Designing a minibinder against a gamma-butyrobetaine hydroxylase-like domain

How does a small protein hold on to a surface made mostly of strands and loops? Exposed backbone needs hydrogen-bond partners in precise geometry, nonpolar side chains favor burial, and the histidines and glutamates among them are already comfortable in water. That is the problem posed by our site on the gamma-butyrobetaine hydroxylase-like N-terminal domain-containing protein.

Here is the target sequence: MTTKHRPTEIHLHQKSRVLELVYDNGVRHKLPCEFLRVYSPSAEVTGHGPGQEVLQLGKEDVNINAIEPVGNYAVKLVFSDGHDTGIFDWNYLYRMGEDQDALWQKYLKRLADAGHQRKVN

And here is the starting design, a minibinder of 84 residues: MSKEKLEKIEEKAKKYIEKVEKEPPGVYAVITETWEYFANEEYAKAFAKAIVKNAPKSKKVKKFFKNFPFTKFKKAYNEVLKEQ

Here is the predicted structure of the unmutated complex.
Amino acid sequence: MTTKHRPTEIHLHQKSRVLELVYDNGVRHKLPCEFLRVYSPSAEVTGHGPGQEVLQLGKEDVNINAIEPVGNYAVKLVFSDGHDTGIFDWNYLYRMGEDQDALWQKYLKRLADAGHQRKVN
Amino acid sequence: MSKEKLEKIEEKAKKYIEKVEKEPPGVYAVITETWEYFANEEYAKAFAKAIVKNAPKSKKVKKFFKNFPFTKFKKAYNEVLKEQ
């Protein structure tokens, strides 16, 4: 699979815990660090295949401490909770941004079905 | 590193400094045109030297790059500052 959209700018907003990406087609996405963390494409999160995903809890206050380039096609995000095994390629990040609302609602439903309340404030 | 590559690195550093001076506090922007300068150790050190040379007294530029989220560049920049 080839990269369909490449970022031209990446902005890390550490105070608001947002990673912002601007792409070569002019699309702009603002991705909360919590959203990136709970959907990290690491085996710790995705498990060993479809239906084996591991529900991520307690990530409301997670920030990004560092960003490490992976070639020209991805970044590894180093999260404040020590999670650093997710490699986010540009296509995945773009899809997260396009489907952000749907994916977030799916996550909230998973939490509710598990009986978990997110911490707020 | 060739003279031509070093001149291009300095040109990019001057333009990047200009952008950083306009950046809001607490926002770390990466212009992917300069990706190699954040990802490659040799180019990161050269880019860091050019930034220090062209903005030696800017507190805003120093704060921005001392805390830069790209690990290889952050290390290179802070090493260059210690050599001052």

Every structure and binding outcome here is a computed prediction, with nothing measured in the laboratory. Each trial makes substitutions in the best binder so far, which we call the working design, and is compared with it. Both chains have a Pro69, so I will always say whose I mean.

Trial 1. We begin with Thr32 to Ser and Phe64 to Tyr, and predicted affinity increases. In the loop after the binder's strand, serine keeps the backbone hydrogen bond and contact with target Thr8. It gives up threonine's additional hydrogen bonds to the backbone of target Pro7 and Thr8 and its contact with target Ile10, while binder Val27 eases away from target His13. Position 64, in a helix, has no lasting target contact either way. These losses do not explain the gain, and we cannot divide the credit. Both substitutions are carried forward.

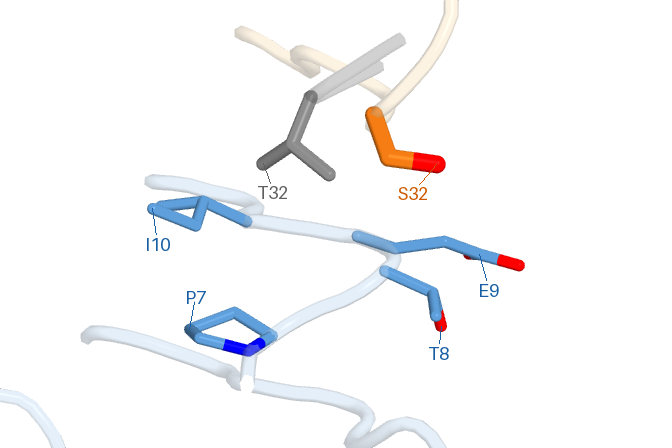
Thr32 to Ser, with the old side chain in gray, the new one in orange, and target Pro7, Thr8, Glu9 and Ile10 in blue. In every panel, a dashed line is a polar contact in that particular model; the text follows the consensus of the predictions, so the two can differ.

Trial 2. With Phe70 to Tyr, predicted affinity decreases sharply. Either ring at this binder loop position rests against target Ile67 and Pro69, so the contacts leave the drop unexplained. The added hydroxyl may be awkward to accommodate in this particular design. We keep phenylalanine.

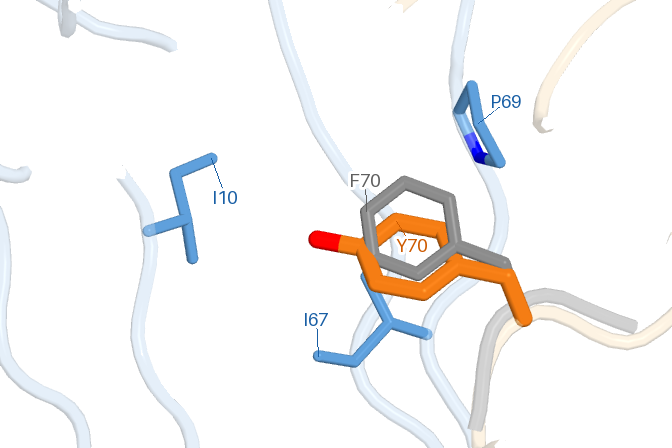
Phe70 to Tyr, beside target Ile10, Ile67 and Pro69.

Trial 3. Next come Trp35 to Lys and Thr71 to Phe, and predicted affinity decreases greatly. In the working design, Trp35 reaches from a helix to target Ile10, Pro69 and Trp90, and Thr71 lies against target Glu68. The variant cannot be placed reliably on the target. A charged lysine is probably a poor replacement for a broad ring on that nonpolar patch, although Phe71 may contribute too. Neither is kept.

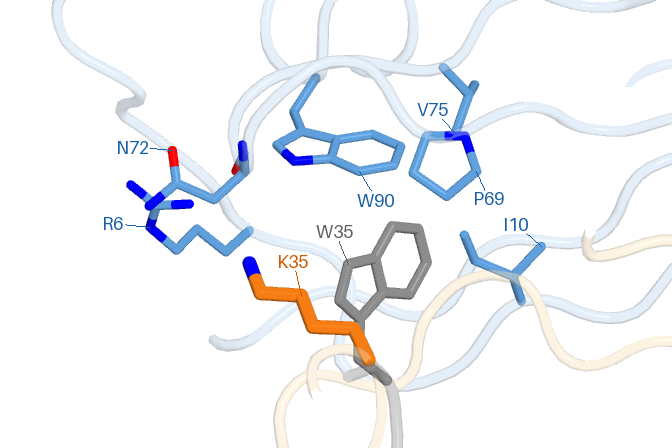
Trp35 to Lys, overlaid on the earlier design's pose near target Ile10, Pro69, Val75 and Trp90.

Trial 4. Val27 to Leu together with Phe70 to Lys brings a large decrease in predicted affinity. Val27, on the binder's strand, only grazes target Leu12 and His13, whereas Phe70 covers target Ile67 and Pro69. No dependable bound arrangement emerges for the variant. I suspect the charge placed against nonpolar side chains, but the two substitutions are not separated, and both are dropped.

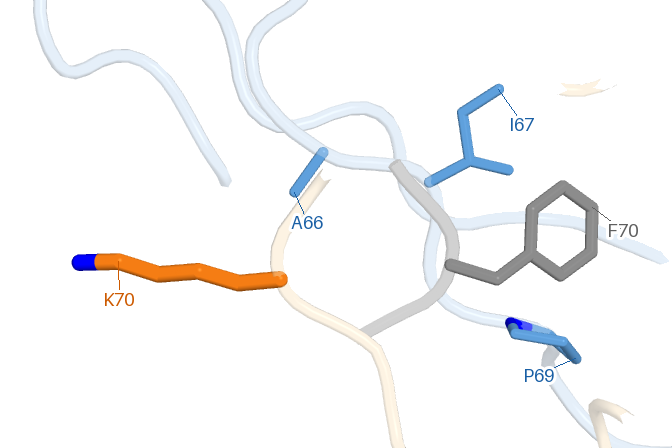
Phe70 to Lys, superimposed on the earlier design's pose with target Ala66, Ile67 and Pro69.

Trial 5. Now take Ala29 to Lys: predicted affinity increases. Alanine at this strand position touches target His11. Lysine preserves that contact and adds a salt bridge to target Glu9. Side chains two apart on a strand point the same way, so one long, positively charged residue can meet both, and that plausibly accounts for the gain. Lys29 joins the working design.

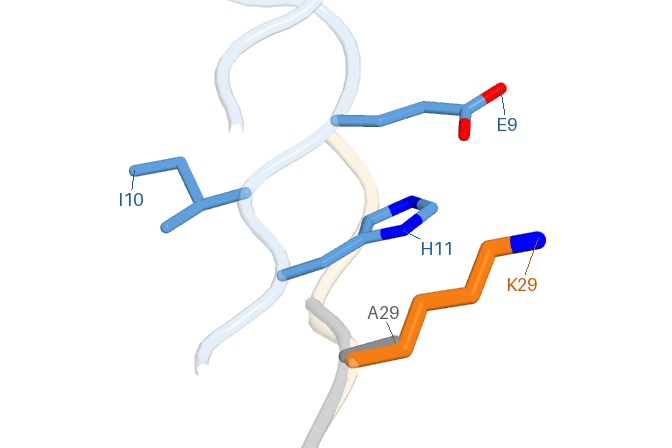
Ala29 to Lys, opposite target Glu9, Ile10 and His11.

Trial 6. For Tyr28 to Trp with Ser32 to Arg, predicted affinity decreases steeply. Both original residues pair with the target backbone, Tyr28 at Leu12 and Ser32 at Thr8, and Tyr28 also leans on target Gln14. The variant's placement is too uncertain to give new contacts. Larger side chains might disturb either end of this pairing, and we retain neither.

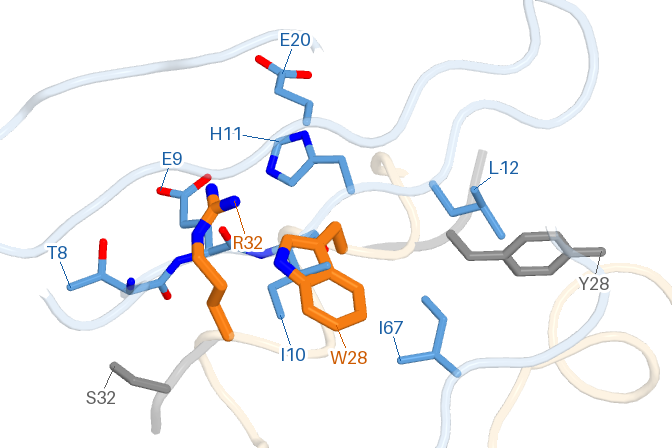
Tyr28 to Trp and Ser32 to Arg, laid onto the earlier design's pose along target Thr8 through Leu12.

Trial 7. This trial combines Val27 to Asp, Ile31 to Tyr, Val61 to Met and binder Pro69 to Leu. Predicted affinity decreases by a wide margin. Asp27 gains a hydrogen bond to target His11, Tyr31 meets target Glu9 as isoleucine does, and position 61 stays out of steady contact. In the binder's loop, Leu69 keeps proline's backbone bond and contact with target Ile67 but loses target Leu12. Binder Thr71 gains a backbone bond to target Ile67. Losing proline's fit or rigidity could outweigh the new bonds, though no substitution is isolated here. The working design stands.

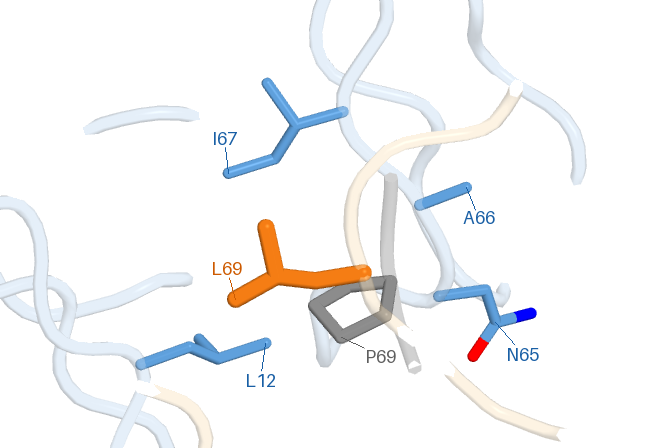
Binder Pro69 to Leu, near target Leu12, Asn65, Ala66 and Ile67.

Trial 8. With Tyr28 to Ile, Val30 to Phe, binder Pro69 to Asp and Phe70 to Tyr, predicted affinity decreases greatly. The original strand residues bond to the backbone of target Leu12 and Ile10, while the loop pair covers target Leu12, Ile67 and Pro69. The variant yields no trustworthy complex. Crowding at the strand and a carboxylate among nonpolar groups are both plausible causes, and nothing is carried forward.

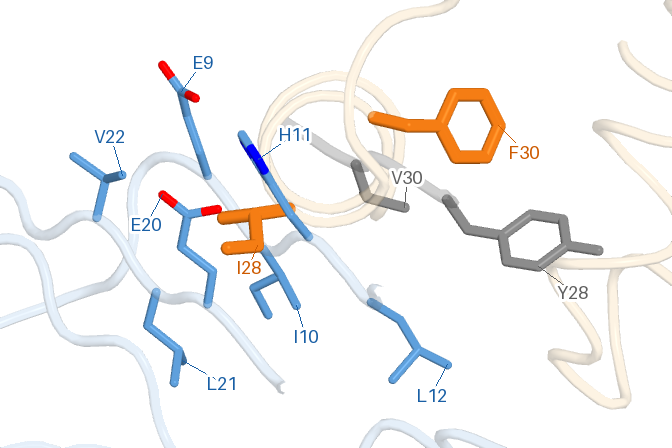
Tyr28 to Ile and Val30 to Phe, overlaid on the earlier design's pose beside target Glu9 through Leu12 and Glu20 through Val22.

Trial 9. Val27 to Ile and Val30 to Tyr produce a steep decrease in predicted affinity. Ile27, like valine, only brushes target Leu12 and His13. Tyr30, however, loses the backbone hydrogen bond to target Ile10. Nearby, binder Ile31 loses its contact with target Glu9, and binder Trp35 its contact with target Ile10. This suggests that a bulky ring in the middle of the strand pushes the partners apart. Both valines stay.

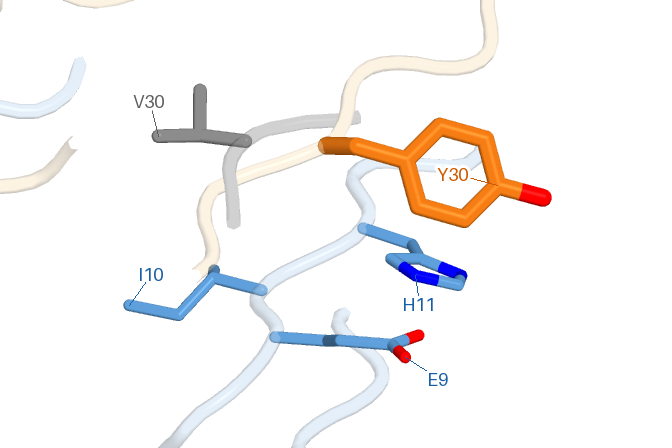
Val30 to Tyr, facing target Glu9, Ile10 and His11.

Trial 10. We return to Phe70 to Tyr, now with Lys29 present, and predicted affinity again decreases sharply. Both rings contact target Ile67 and Pro69, so once more the contacts offer no explanation. Phe70 remains.

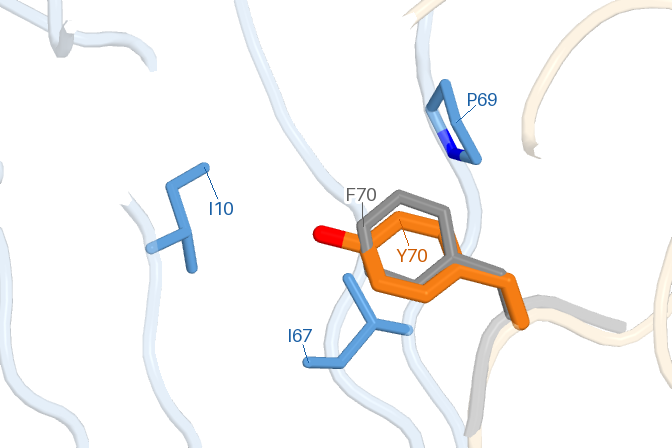
Phe70 to Tyr, with target Ile10, Ile67 and Pro69 around it.

Trial 11. Here we have Val27 to His, Tyr28 to Ser, Lys29 to Phe and Trp35 to Ile. The decrease in predicted affinity is large. His27 hydrogen-bonds to target His11 and touches target His13, but Ser28 loses the contact with target Gln14, and Phe29 cannot form the salt bridge to target Glu9. Where Trp35 spans target Ile10, Pro69, Val75 and Trp90, isoleucine merely skims target Pro7. Uncovering that patch is probably a major cost, among several. The set is discarded.

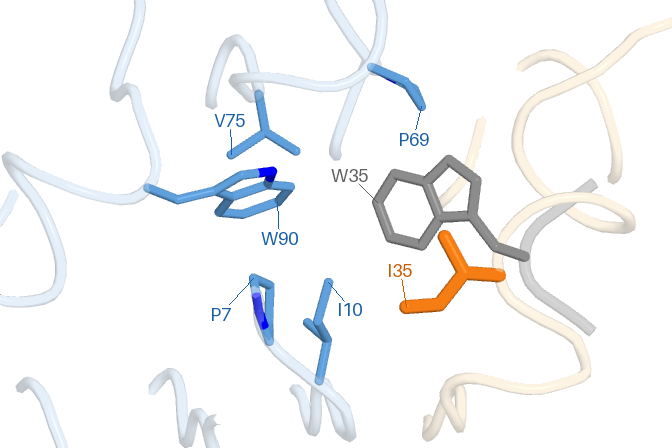
Trp35 to Ile, among target Pro7, Ile10, Pro69, Val75 and Trp90.

Trial 12. After Val27 to Phe, Val30 to Pro, Ser32 to Asp and binder Pro69 to Ile, predicted affinity decreases greatly. The binder shifts, and its positions 26, 28, 30 and 32 lose their backbone bonds to target Gln14, Leu12, Ile10 and Thr8. Proline has no amide hydrogen to donate, so Pro30 may help to undo the pairing. New contacts appear, including Phe27 with target His11, Pro30 with target Thr8 and Ile69 with target Ile10, but apparently do not compensate. We keep the working design.

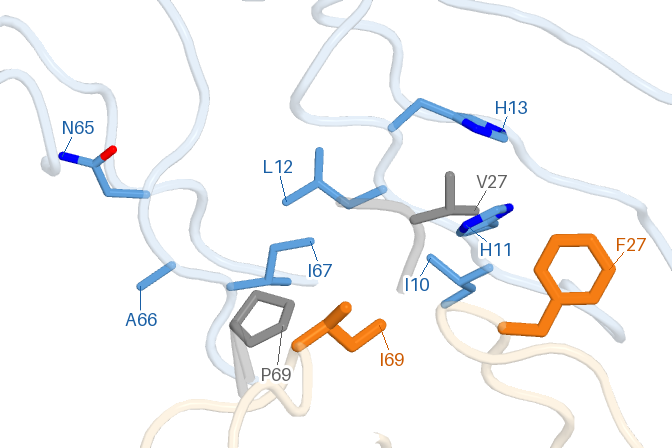
Binder Pro69 to Ile and Val27 to Phe, with target Ile10 through His13 and Asn65 through Ile67.

Trial 13. When Val27 to Asp and Ile31 to Tyr come as a pair, predicted affinity decreases. Asp27 replaces valine's glancing contact with a hydrogen bond to target His13, and Tyr31 still lies against target Glu9. Aspartate's low preference for strands, or the cost of removing its water, may outweigh that bond. The drop is milder than in trial 7, which points to an added penalty there from Met61, Leu69 or both. The pair is not retained.

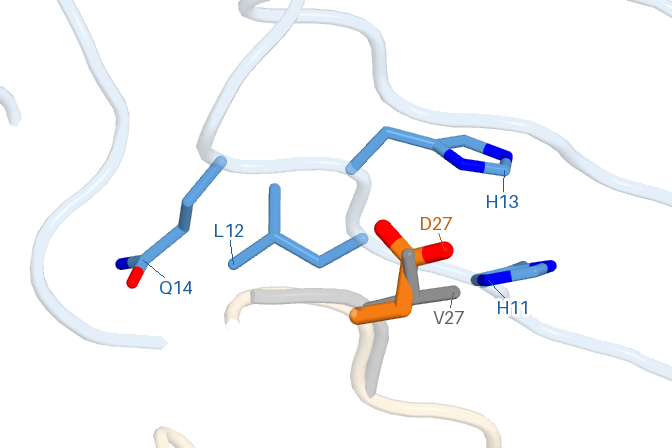
Val27 to Asp, next to target His11, Leu12, His13 and Gln14.

Trial 14. This trial combines Lys19 to Arg, Lys29 to Ser, Ile31 to Tyr and Glu36 to Pro. Predicted affinity increases. Ser29 trades the salt bridge with target Glu9 for a hydrogen bond to target His11, and Tyr31 now lies across both of those residues. Perhaps the shorter serine leaves room for the ring. Binder Val27 regains its contact with target His13, and binder Thr71 adds a backbone bond to target Ile67. Helix positions 19 and 36 make no persistent target contact before or after, though they could act indirectly. All four substitutions go forward, with the credit undivided.

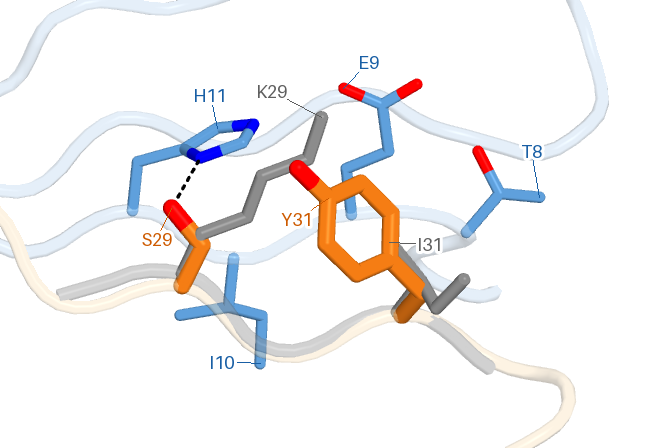
Lys29 to Ser and Ile31 to Tyr, across from target Thr8, Glu9, Ile10 and His11.

Trial 15. Val27 to Thr, Tyr28 to Leu, Ser29 to Lys and Ala39 to Leu give a large decrease in predicted affinity. Thr27 adds a hydrogen bond to target His13, while Leu28 keeps its backbone pairing but loses target Gln14. Lys29 gives up the hydrogen bond to target His11 without recovering the salt bridge, and binder Tyr31 also loses that histidine, consistent with competition for space. In the helix, Leu39 touches target Pro69 as alanine does. The cost may be shared, and none is kept.

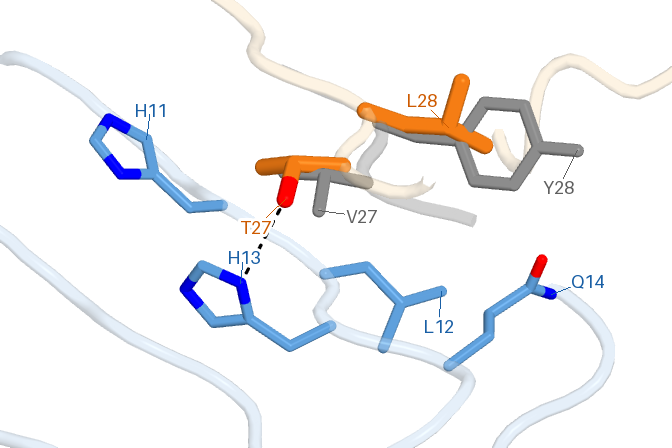
Tyr28 to Leu and Val27 to Thr, alongside target His11 through Gln14.

Trial 16. With Phe70 to Tyr in the current working design, predicted affinity is essentially unchanged. The ring still meets target Ile67 and Pro69. Binder Val30 gains contact with target Ile10, while binder Thr71 loses its bond to target Ile67 and its contact with target Glu68. Set beside trials 2 and 10, this suggests that the hydroxyl's cost depends on the rest of the binder. Phenylalanine stays.

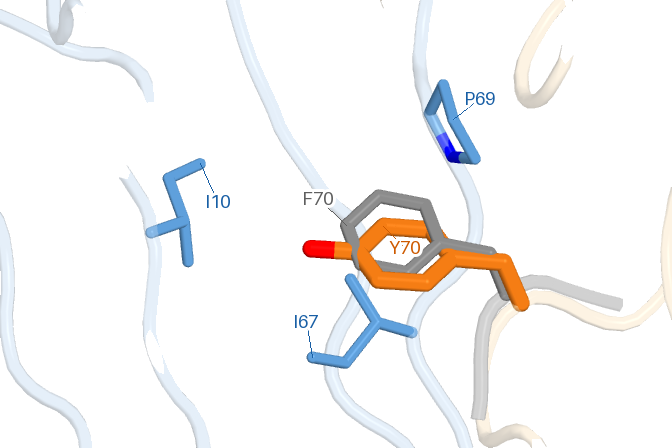
Phe70 to Tyr, shown against target Ile10, Ile67 and Pro69.

The best design overall is that of trial 14, with predicted affinity far above the start. It carries Arg19, Ser29, Tyr31, Ser32, Pro36 and Tyr64, and its interface is modelled with confidence.

Here is its sequence: MSKEKLEKIEEKAKKYIERVEKEPPGVYSVYSETWPYFANEEYAKAFAKAIVKNAPKSKKVKKYFKNFPFTKFKKAYNEVLKEQ

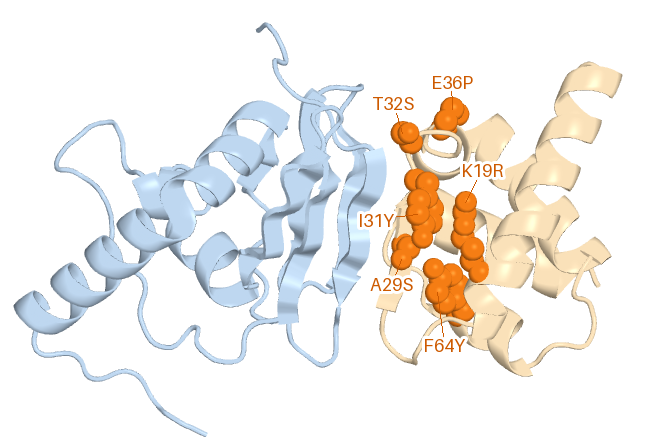
The whole final complex, with the target in pale blue, the binder in pale orange and the side chains that differ from the start as orange spheres.

So what does this target want? The predictions favor backbone pairing from binder Gly26, Tyr28, Val30 and Ser32 to target Gln14, Leu12, Ile10 and Thr8. Along that stretch, they favor valine at 27 and 30, tyrosine at 28 and a small hydroxyl side chain at 32. Facing target Glu9 and His11, binder Lys29 is favorable alongside Ile31, while the best design pairs Ser29 with Tyr31, so these positions are worth choosing together.

For the nonpolar surface, the predictions favor binder Trp35 over target Ile10, Pro69 and Trp90, with a small Ala39 nearby. They also favor binder Pro69 and Phe70 around target Ile67, followed by Thr71 against target Glu68. Tyrosine at 70 is at best neutral. Judging mostly from combined substitutions, the things to avoid are a ring or proline at 30, a smaller or charged residue at 35, and charge at 27, 32, 69 or 70. In these models, an added hydrogen bond does not by itself make up for lost backbone pairing or nonpolar contact.